The target is a type II toxin-antitoxin system RelE/ParE family toxin from Candidatus Thiosymbion oneisti.

Target sequence: MKNVCFEPLAEHELAGAVGYYDDKGPGLGDGLLTEVSTALHQLSGAPFSCPVVYGELRRKPLFRFPYSLIYRIVNHEVQIVAVMHRRRGPVYVAERLRGVDSDG

Starting minibinder: SIREAIREALRTLRRHQSLVASHAATPEQAAEIRRDARRAVAEARRGLERAGGDERLRRRLEEVVRKGKLTLRLLPVIERQ

The predicted pose of the binder on its target:
């Protein structure tokens, strides 16, 4: 099992999504977090199971909620770099993810 | 210094979040993680009251609060599984 962590911007995005669903109805924020926790466990055990979508970044989609976890594998660690709404278009995705790999 | 305290808090929370997210925390570790996360959040909130207009310091304290709260929110979700 690999270690899993969230980068700060991904944490902010997740907190925003949870807050949105907390406001929509009882238990929806916890439902989102349940799907996220299941996805993180699966990634911890099978980090290379999802396809690459940008550079070295991979995408793990959620089923009930319209979000994906964008992640990379670095130093034996799964790093969640974005929590991204499914309806984001390819230009937005490219711009958001370019910042993740642009420092160099 | 406050910057060193933040760095240490973030390092600890990162390790704890990884244990929680990978479903690897023992019950004893979960209790420690809750205590440490609550303490870190409380200390960071007090730091925010004193940070004034120091935007970089505020951003780092907000990161501590966010990471601690996420860890605290994830634990019971995972324990129910």
């Amino acid at each position: 099992m690999k270690n899993v962590c969230f980068e700060p911007l991904a944490e902010h995005e997740l907190a925003g999504a949870v807050g949105y669903y907390d406001d929509k109805g009882p238990g929806l924020g916890d439902g989102l977090l349940t799907e996220v926790s299941t996805a993180l466990h699966q990634l911890s055990g099978a980090p290379f199971s999802c396809p690459v979508v940008y550079g070295e970044l991979r995408r793990k989609p959620l089923f009930r909620f319209p979000y994906s976890l964008i992640y990379r594998i670095v130093n034996h660690e799964v790093q969640i770099v974005a929590v991204m709404h499914r309806r984001r278009g390819p230009v937005y995705v490219a711009e958001r993810l370019r910042g993740v790999d642009s420092d160099g | 210094s406050i910057r060193e305290a933040i760095r240490e808090a973030l390092r600890t929370l990162r390790r704890h979040q990884s244990l929680v997210a990978s479903h690897a925390a023992t019950p004893e570790q979960a209790a420690e993680i809750r205590r440490d996360a609550r303490r870190a959040v409380a200390e960071a909130r007090r730091g925010l009251e004193r940070a004034g207009g120091d935007e970089r310091l505020r951003r780092r304290l907000e990161e501590v609060v966010r990471k601690g709260k996420l860890t605290l929110r994830l634990l019971p979700v995972i324990e129910r599984q």

All structures and effects described here were predicted by computation, and none was measured in an experiment.

## Variant 1: Q17L

Q17L, in the binder's first helix, came out ahead of the starting design in the prediction. Glutamine had hydrogen-bonded to the target's E11 and F6 backbone, whereas leucine packed against both residues, which suggested that this site suited a nonpolar side chain. Other contacts shifted too: binder S22 and R66 gained hydrogen bonds to the target's V4 backbone and H12, respectively, while binder S18 left target N3 and binder A21 left target L40. This variant became the template, the best design so far and the basis for further changes.

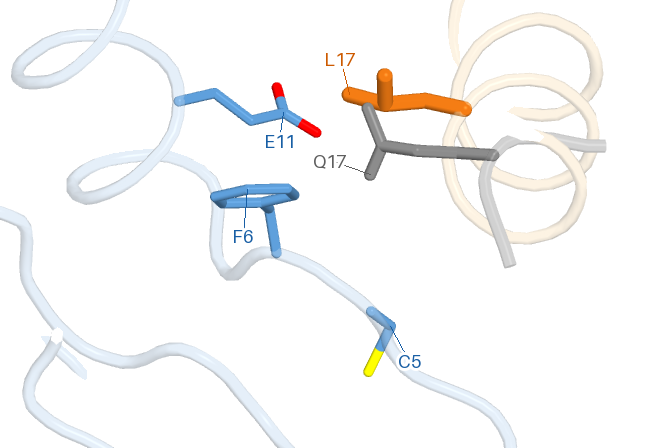
Q17L is shown with the old side chain in gray, the new one in orange, and target residues C5, F6 and E11 in blue. In every panel, a dashed line is a polar contact in that particular model; the text follows the consensus of the predictions, so the two can differ.

## Variant 2: K67L

The predicted effect of K67L, in the third helix, was positive. Leucine kept the lysine's packing against target E11 but gave up its salt bridge. Binder R14 took over the pairing with E11 and also packed against it and target P8, which may have more than repaid the loss. L67 joined the template.

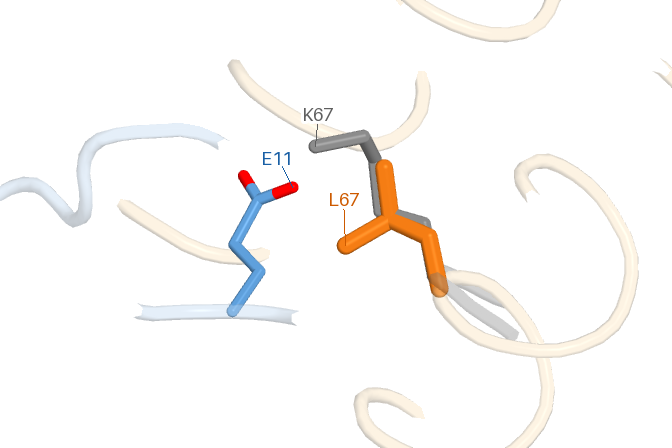
K67L is shown beside target E11.

## Variant 3: Q81N

Shortening the binder's C-terminal residue with Q81N reduced predicted binding. Glutamine had hydrogen-bonded to the target's S37, T38 and T34 backbone, while asparagine only grazed S37. With the same amide on a chain one carbon shorter, it probably could not reach those partners.

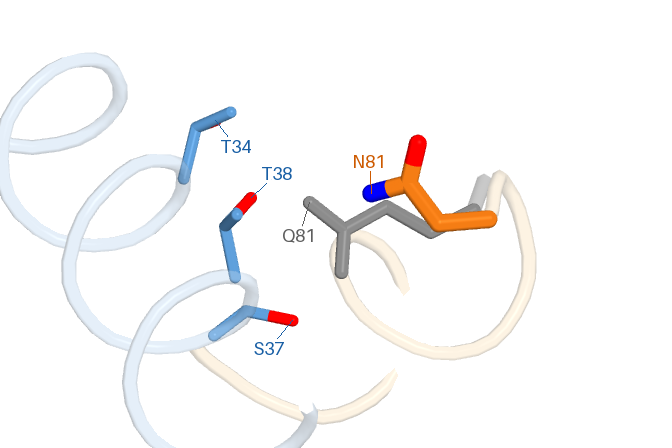
Q81N is shown with target T34, S37 and T38.

## Variant 4: R14A

R14A, in the first helix, fell far behind the template in the prediction. Arginine had lain against target P8 and E11 and formed a salt bridge with the latter, but alanine hardly reached E11. The hydrogen bonds from binder S18 to the target's V4 backbone and from binder R66 to target H12 also disappeared. The long, charged side chain seemed to anchor this region.

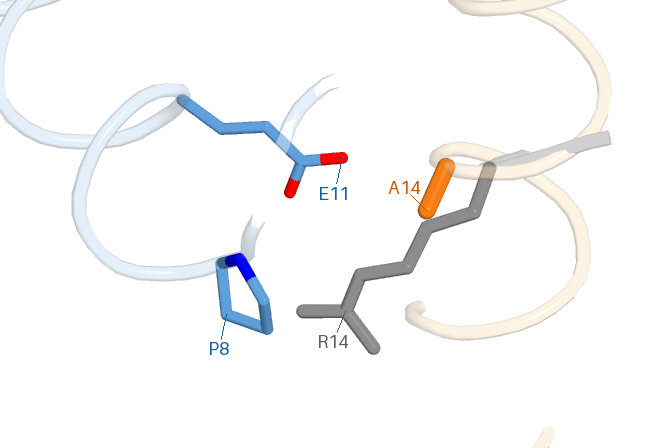
R14A is shown with target P8 and E11.

## Variant 5: R73K

The conservative third-helix change R73K underperformed in silico. Like arginine, lysine formed salt bridges with target D22 and D30 and packed against L33, and it even added contact with V18. The contacts therefore did not explain the result, although arginine's broad guanidinium group may have spanned the two aspartates better.

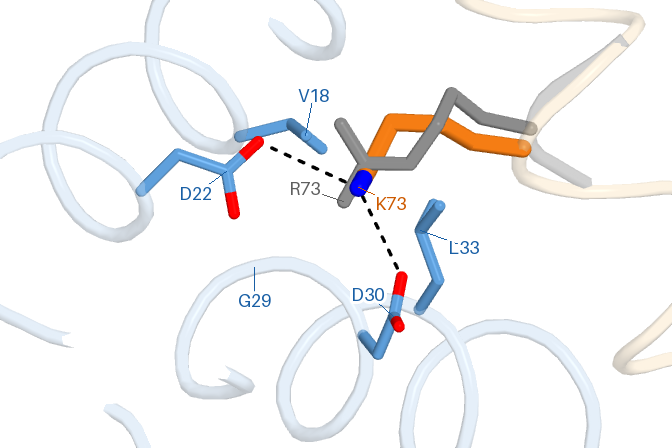
R73K is shown among target V18, D22, G29, D30 and L33.

## Variant 6: A21R

With A21R, in the first helix, the design was expected to be a much weaker binder. Alanine had sat against the target's nonpolar V4 and F6. Arginine touched F6 and L40 instead and formed a salt bridge with target E11, while binder R14 lost its hold on P8 and E11. The new salt bridge thus appeared to come at the expense of an existing one.

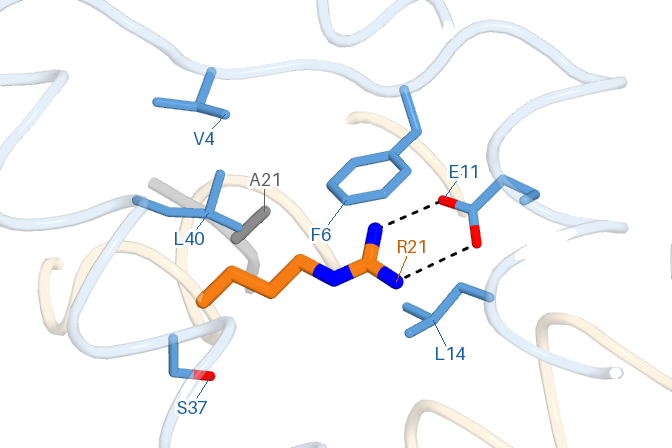
A21R is shown among target V4, F6, E11, L14, S37 and L40.

## Variant 7: R14Q

Predicted binding was reduced by R14Q. Glutamine only brushed target P8 and E11 and, being neutral, could not replace the salt bridge. Binder R66 also lost contact with target A15. The penalty was smaller than with alanine, perhaps because glutamine retained some of arginine's reach.

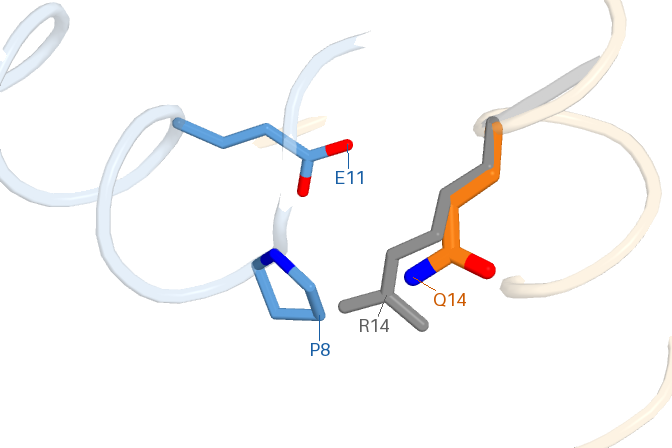
R14Q is shown with target P8 and E11.

## Variant 8: R14P

R14P had a strongly negative predicted effect. The packing on target P8 and the salt bridge to E11 were gone, leaving only a faint contact with E11. Proline lacks a backbone NH and may also have strained the helix, though alanine had shown that a large loss did not require this.

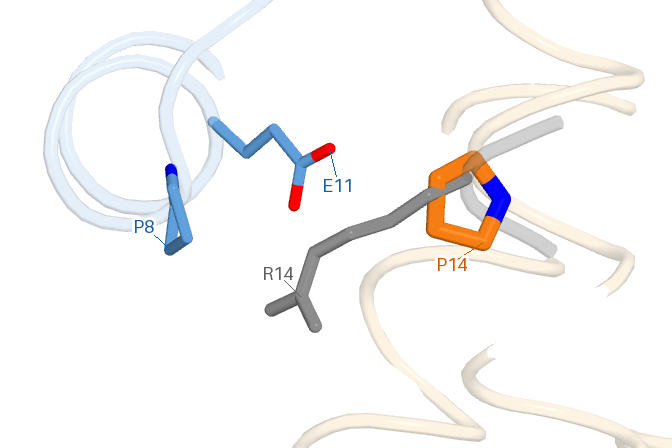
R14P is shown next to target P8 and E11.

## Variant 9: A21I

A21I underperformed badly in silico. The variant could not be placed reliably on the target, so its contacts were unknown. Isoleucine is nonpolar, like the target's V4 and F6, but its branched side chain may not have fitted where alanine's methyl group had rested.

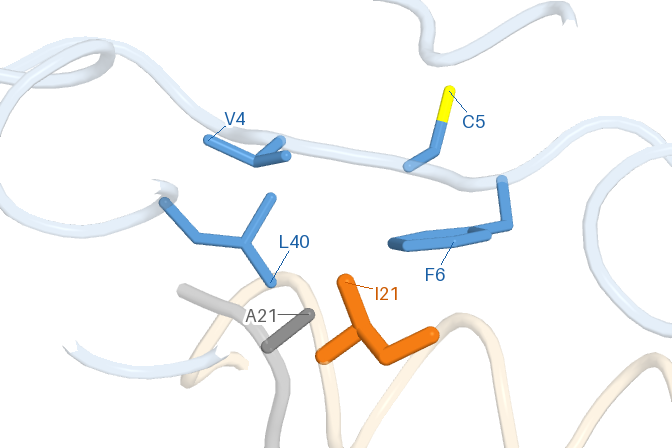
A21I is shown with target V4, C5, F6 and L40.

## Variant 10: L67N

The L67N variant came out behind in the prediction. Asparagine exchanged leucine's packing against target E11 for a hydrogen bond to it. Together with K67L, this suggested that position 67 did more by covering the glutamate's side chain than by pairing with its carboxylate.

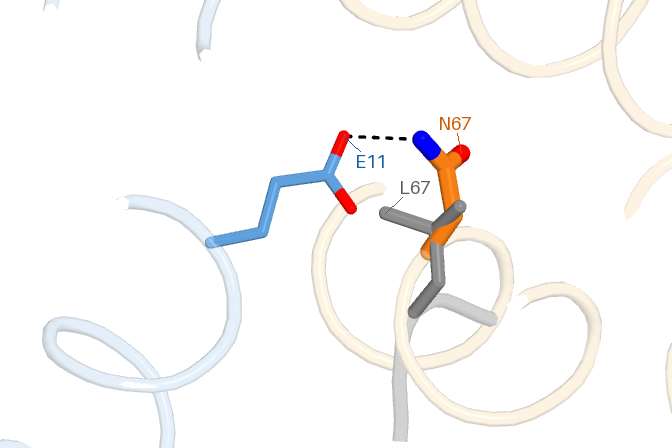
L67N is shown beside target E11.

## Variant 11: R73T

R73T sharply reduced predicted binding. No dependable arrangement of the complex emerged. Threonine is short and uncharged, so it presumably could not replace arginine's salt bridges to target D22 and D30 or its packing on L33. Lysine, which kept these interactions, had cost less.

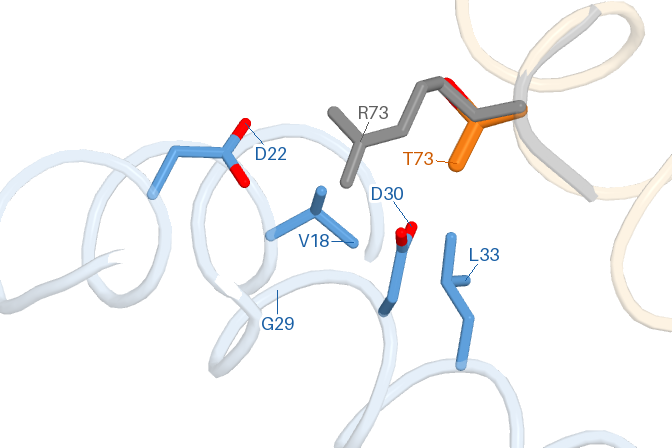
R73T, laid onto the template's pose, is shown with target V18, D22, G29, D30 and L33.

## Variant 12: R14T

The predicted effect of R14T was strongly negative. Where arginine had engaged target P8 and E11, threonine made no lasting contact at all. As with alanine and proline, a short, neutral side chain appeared unable to bridge the gap.

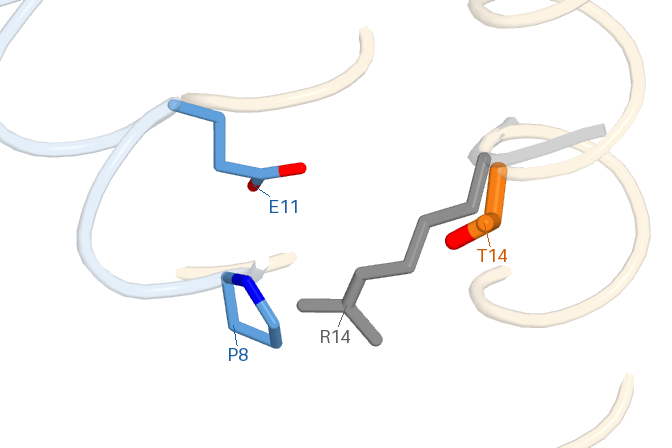
R14T is shown with target P8 and E11.

## Variant 13: Q81L

Q81L was expected to be a weaker binder than the template. Leucine packed against target S37 but could not supply glutamine's hydrogen bonds to T34, S37 and T38. Binder H23 gained a hydrogen bond to the target's S37 backbone, while binder R66 lost contact with target A15. Read alongside Q81N, the result suggested that this site needed both length and polarity.

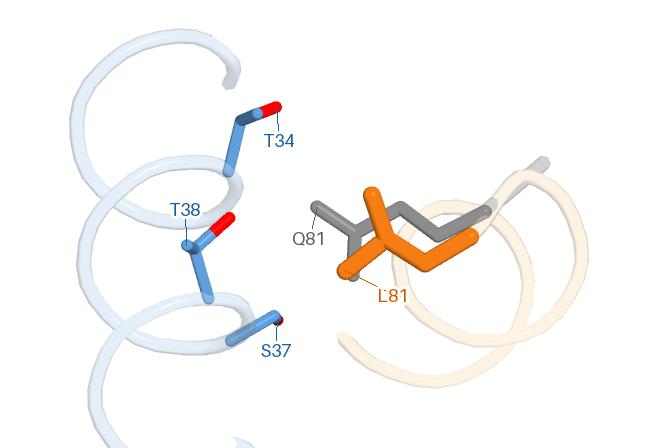
Q81L is shown with target T34, S37 and T38.

## Variant 14: I78V

I78V, near the end of the third helix, outperformed the template in silico. Isoleucine had packed against target S37, whereas the smaller valine scarcely met it, and binder H23 gained a hydrogen bond to the S37 backbone. Trimming the side chain may have let the H23 loop settle closer, although the same bond had not rescued Q81L. V78 was carried into the template.

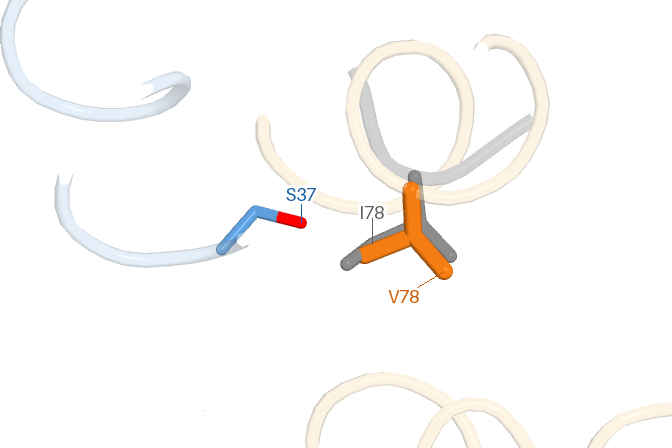
I78V is shown beside target S37.

## Variant 15: A21N

Predicted binding dropped steeply with A21N. Asparagine kept alanine's contacts with target V4 and F6 and added L40, and binder L74 reached target L33. However, binder L17 came away from target F6, and binder S18 from target C5. A polar amide was probably a poor match for this nonpolar patch and seemed to unsettle its neighbours.

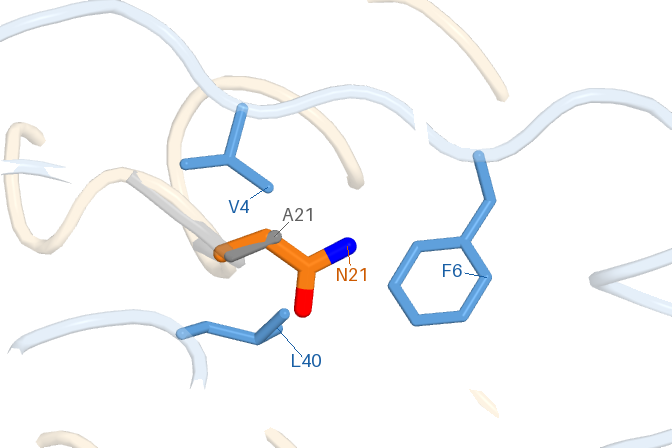
A21N is shown with target V4, F6 and L40.

## Variant 16: A21Y

A21Y came out behind the template in the prediction. Tyrosine extended the packing from target V4 and F6 to E11 and L40 and hydrogen-bonded to E11, while binder L74 again met target L33. Yet binder L17 lost both F6 and E11, and S18 lost C5, so the ring appeared to displace useful contacts. Its own packing may have softened the loss, which was milder than for the other changes at position 21. Size alone did not explain that series.

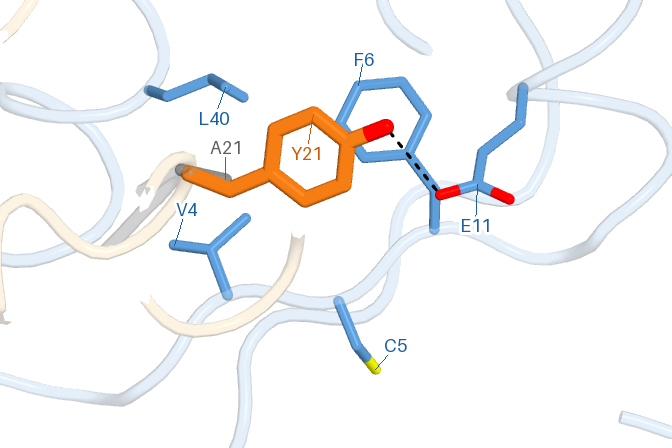
A21Y is shown among target V4, C5, F6, E11 and L40.

## What the target wants from a binder

The best design was variant 14, which combined Q17L, K67L and I78V and came out far ahead of the starting design in the prediction, with a confidently modelled interface.

Final minibinder: SIREAIREALRTLRRHLSLVASHAATPEQAAEIRRDARRAVAEARRGLERAGGDERLRRRLEEVVRLGKLTLRLLPVVERQ

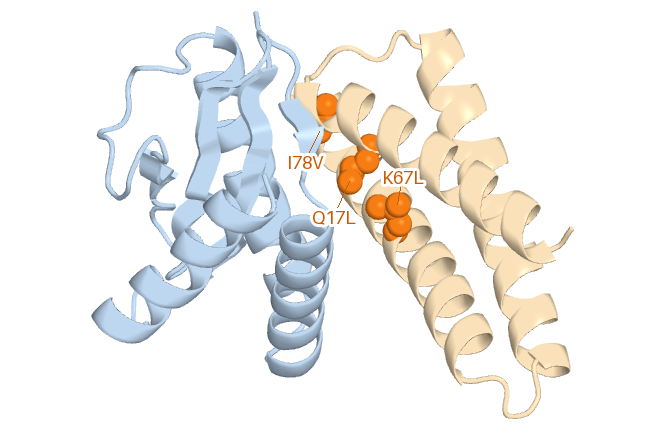
The whole final complex is shown with the target in pale blue, the binder in pale orange, and the side chains that differ from the start as orange spheres.

The predictions favored arginines at binder positions 14 and 73, the first pairing with target E11 and the second with D22 and D30. Around E11, they preferred leucines at binder positions 17 and 67 to the polar residues tried, with L17 also covering target F6. Binder position 21 did best as alanine against target V4 and F6. Near target S37, the predictions favored valine over isoleucine at binder position 78, and glutamine's long, polar side chain at 81.

Other contacts were never varied, so their preferences remained unknown. Binder S18 and S22 hydrogen-bonded to the target's V4 backbone, while binder H23 met target S37 and H41. Binder R66, L70 and V77 rested on target H12 and A15, L14, and L33 and T34, respectively. Binder E63 lay near the like charge of target E11.

The predictions argued against replacing either arginine, especially with a short, neutral residue, against enlarging A21, and against shortening Q81 or making it nonpolar. Extra contacts were no guarantee of improvement, particularly when neighbouring residues lost theirs.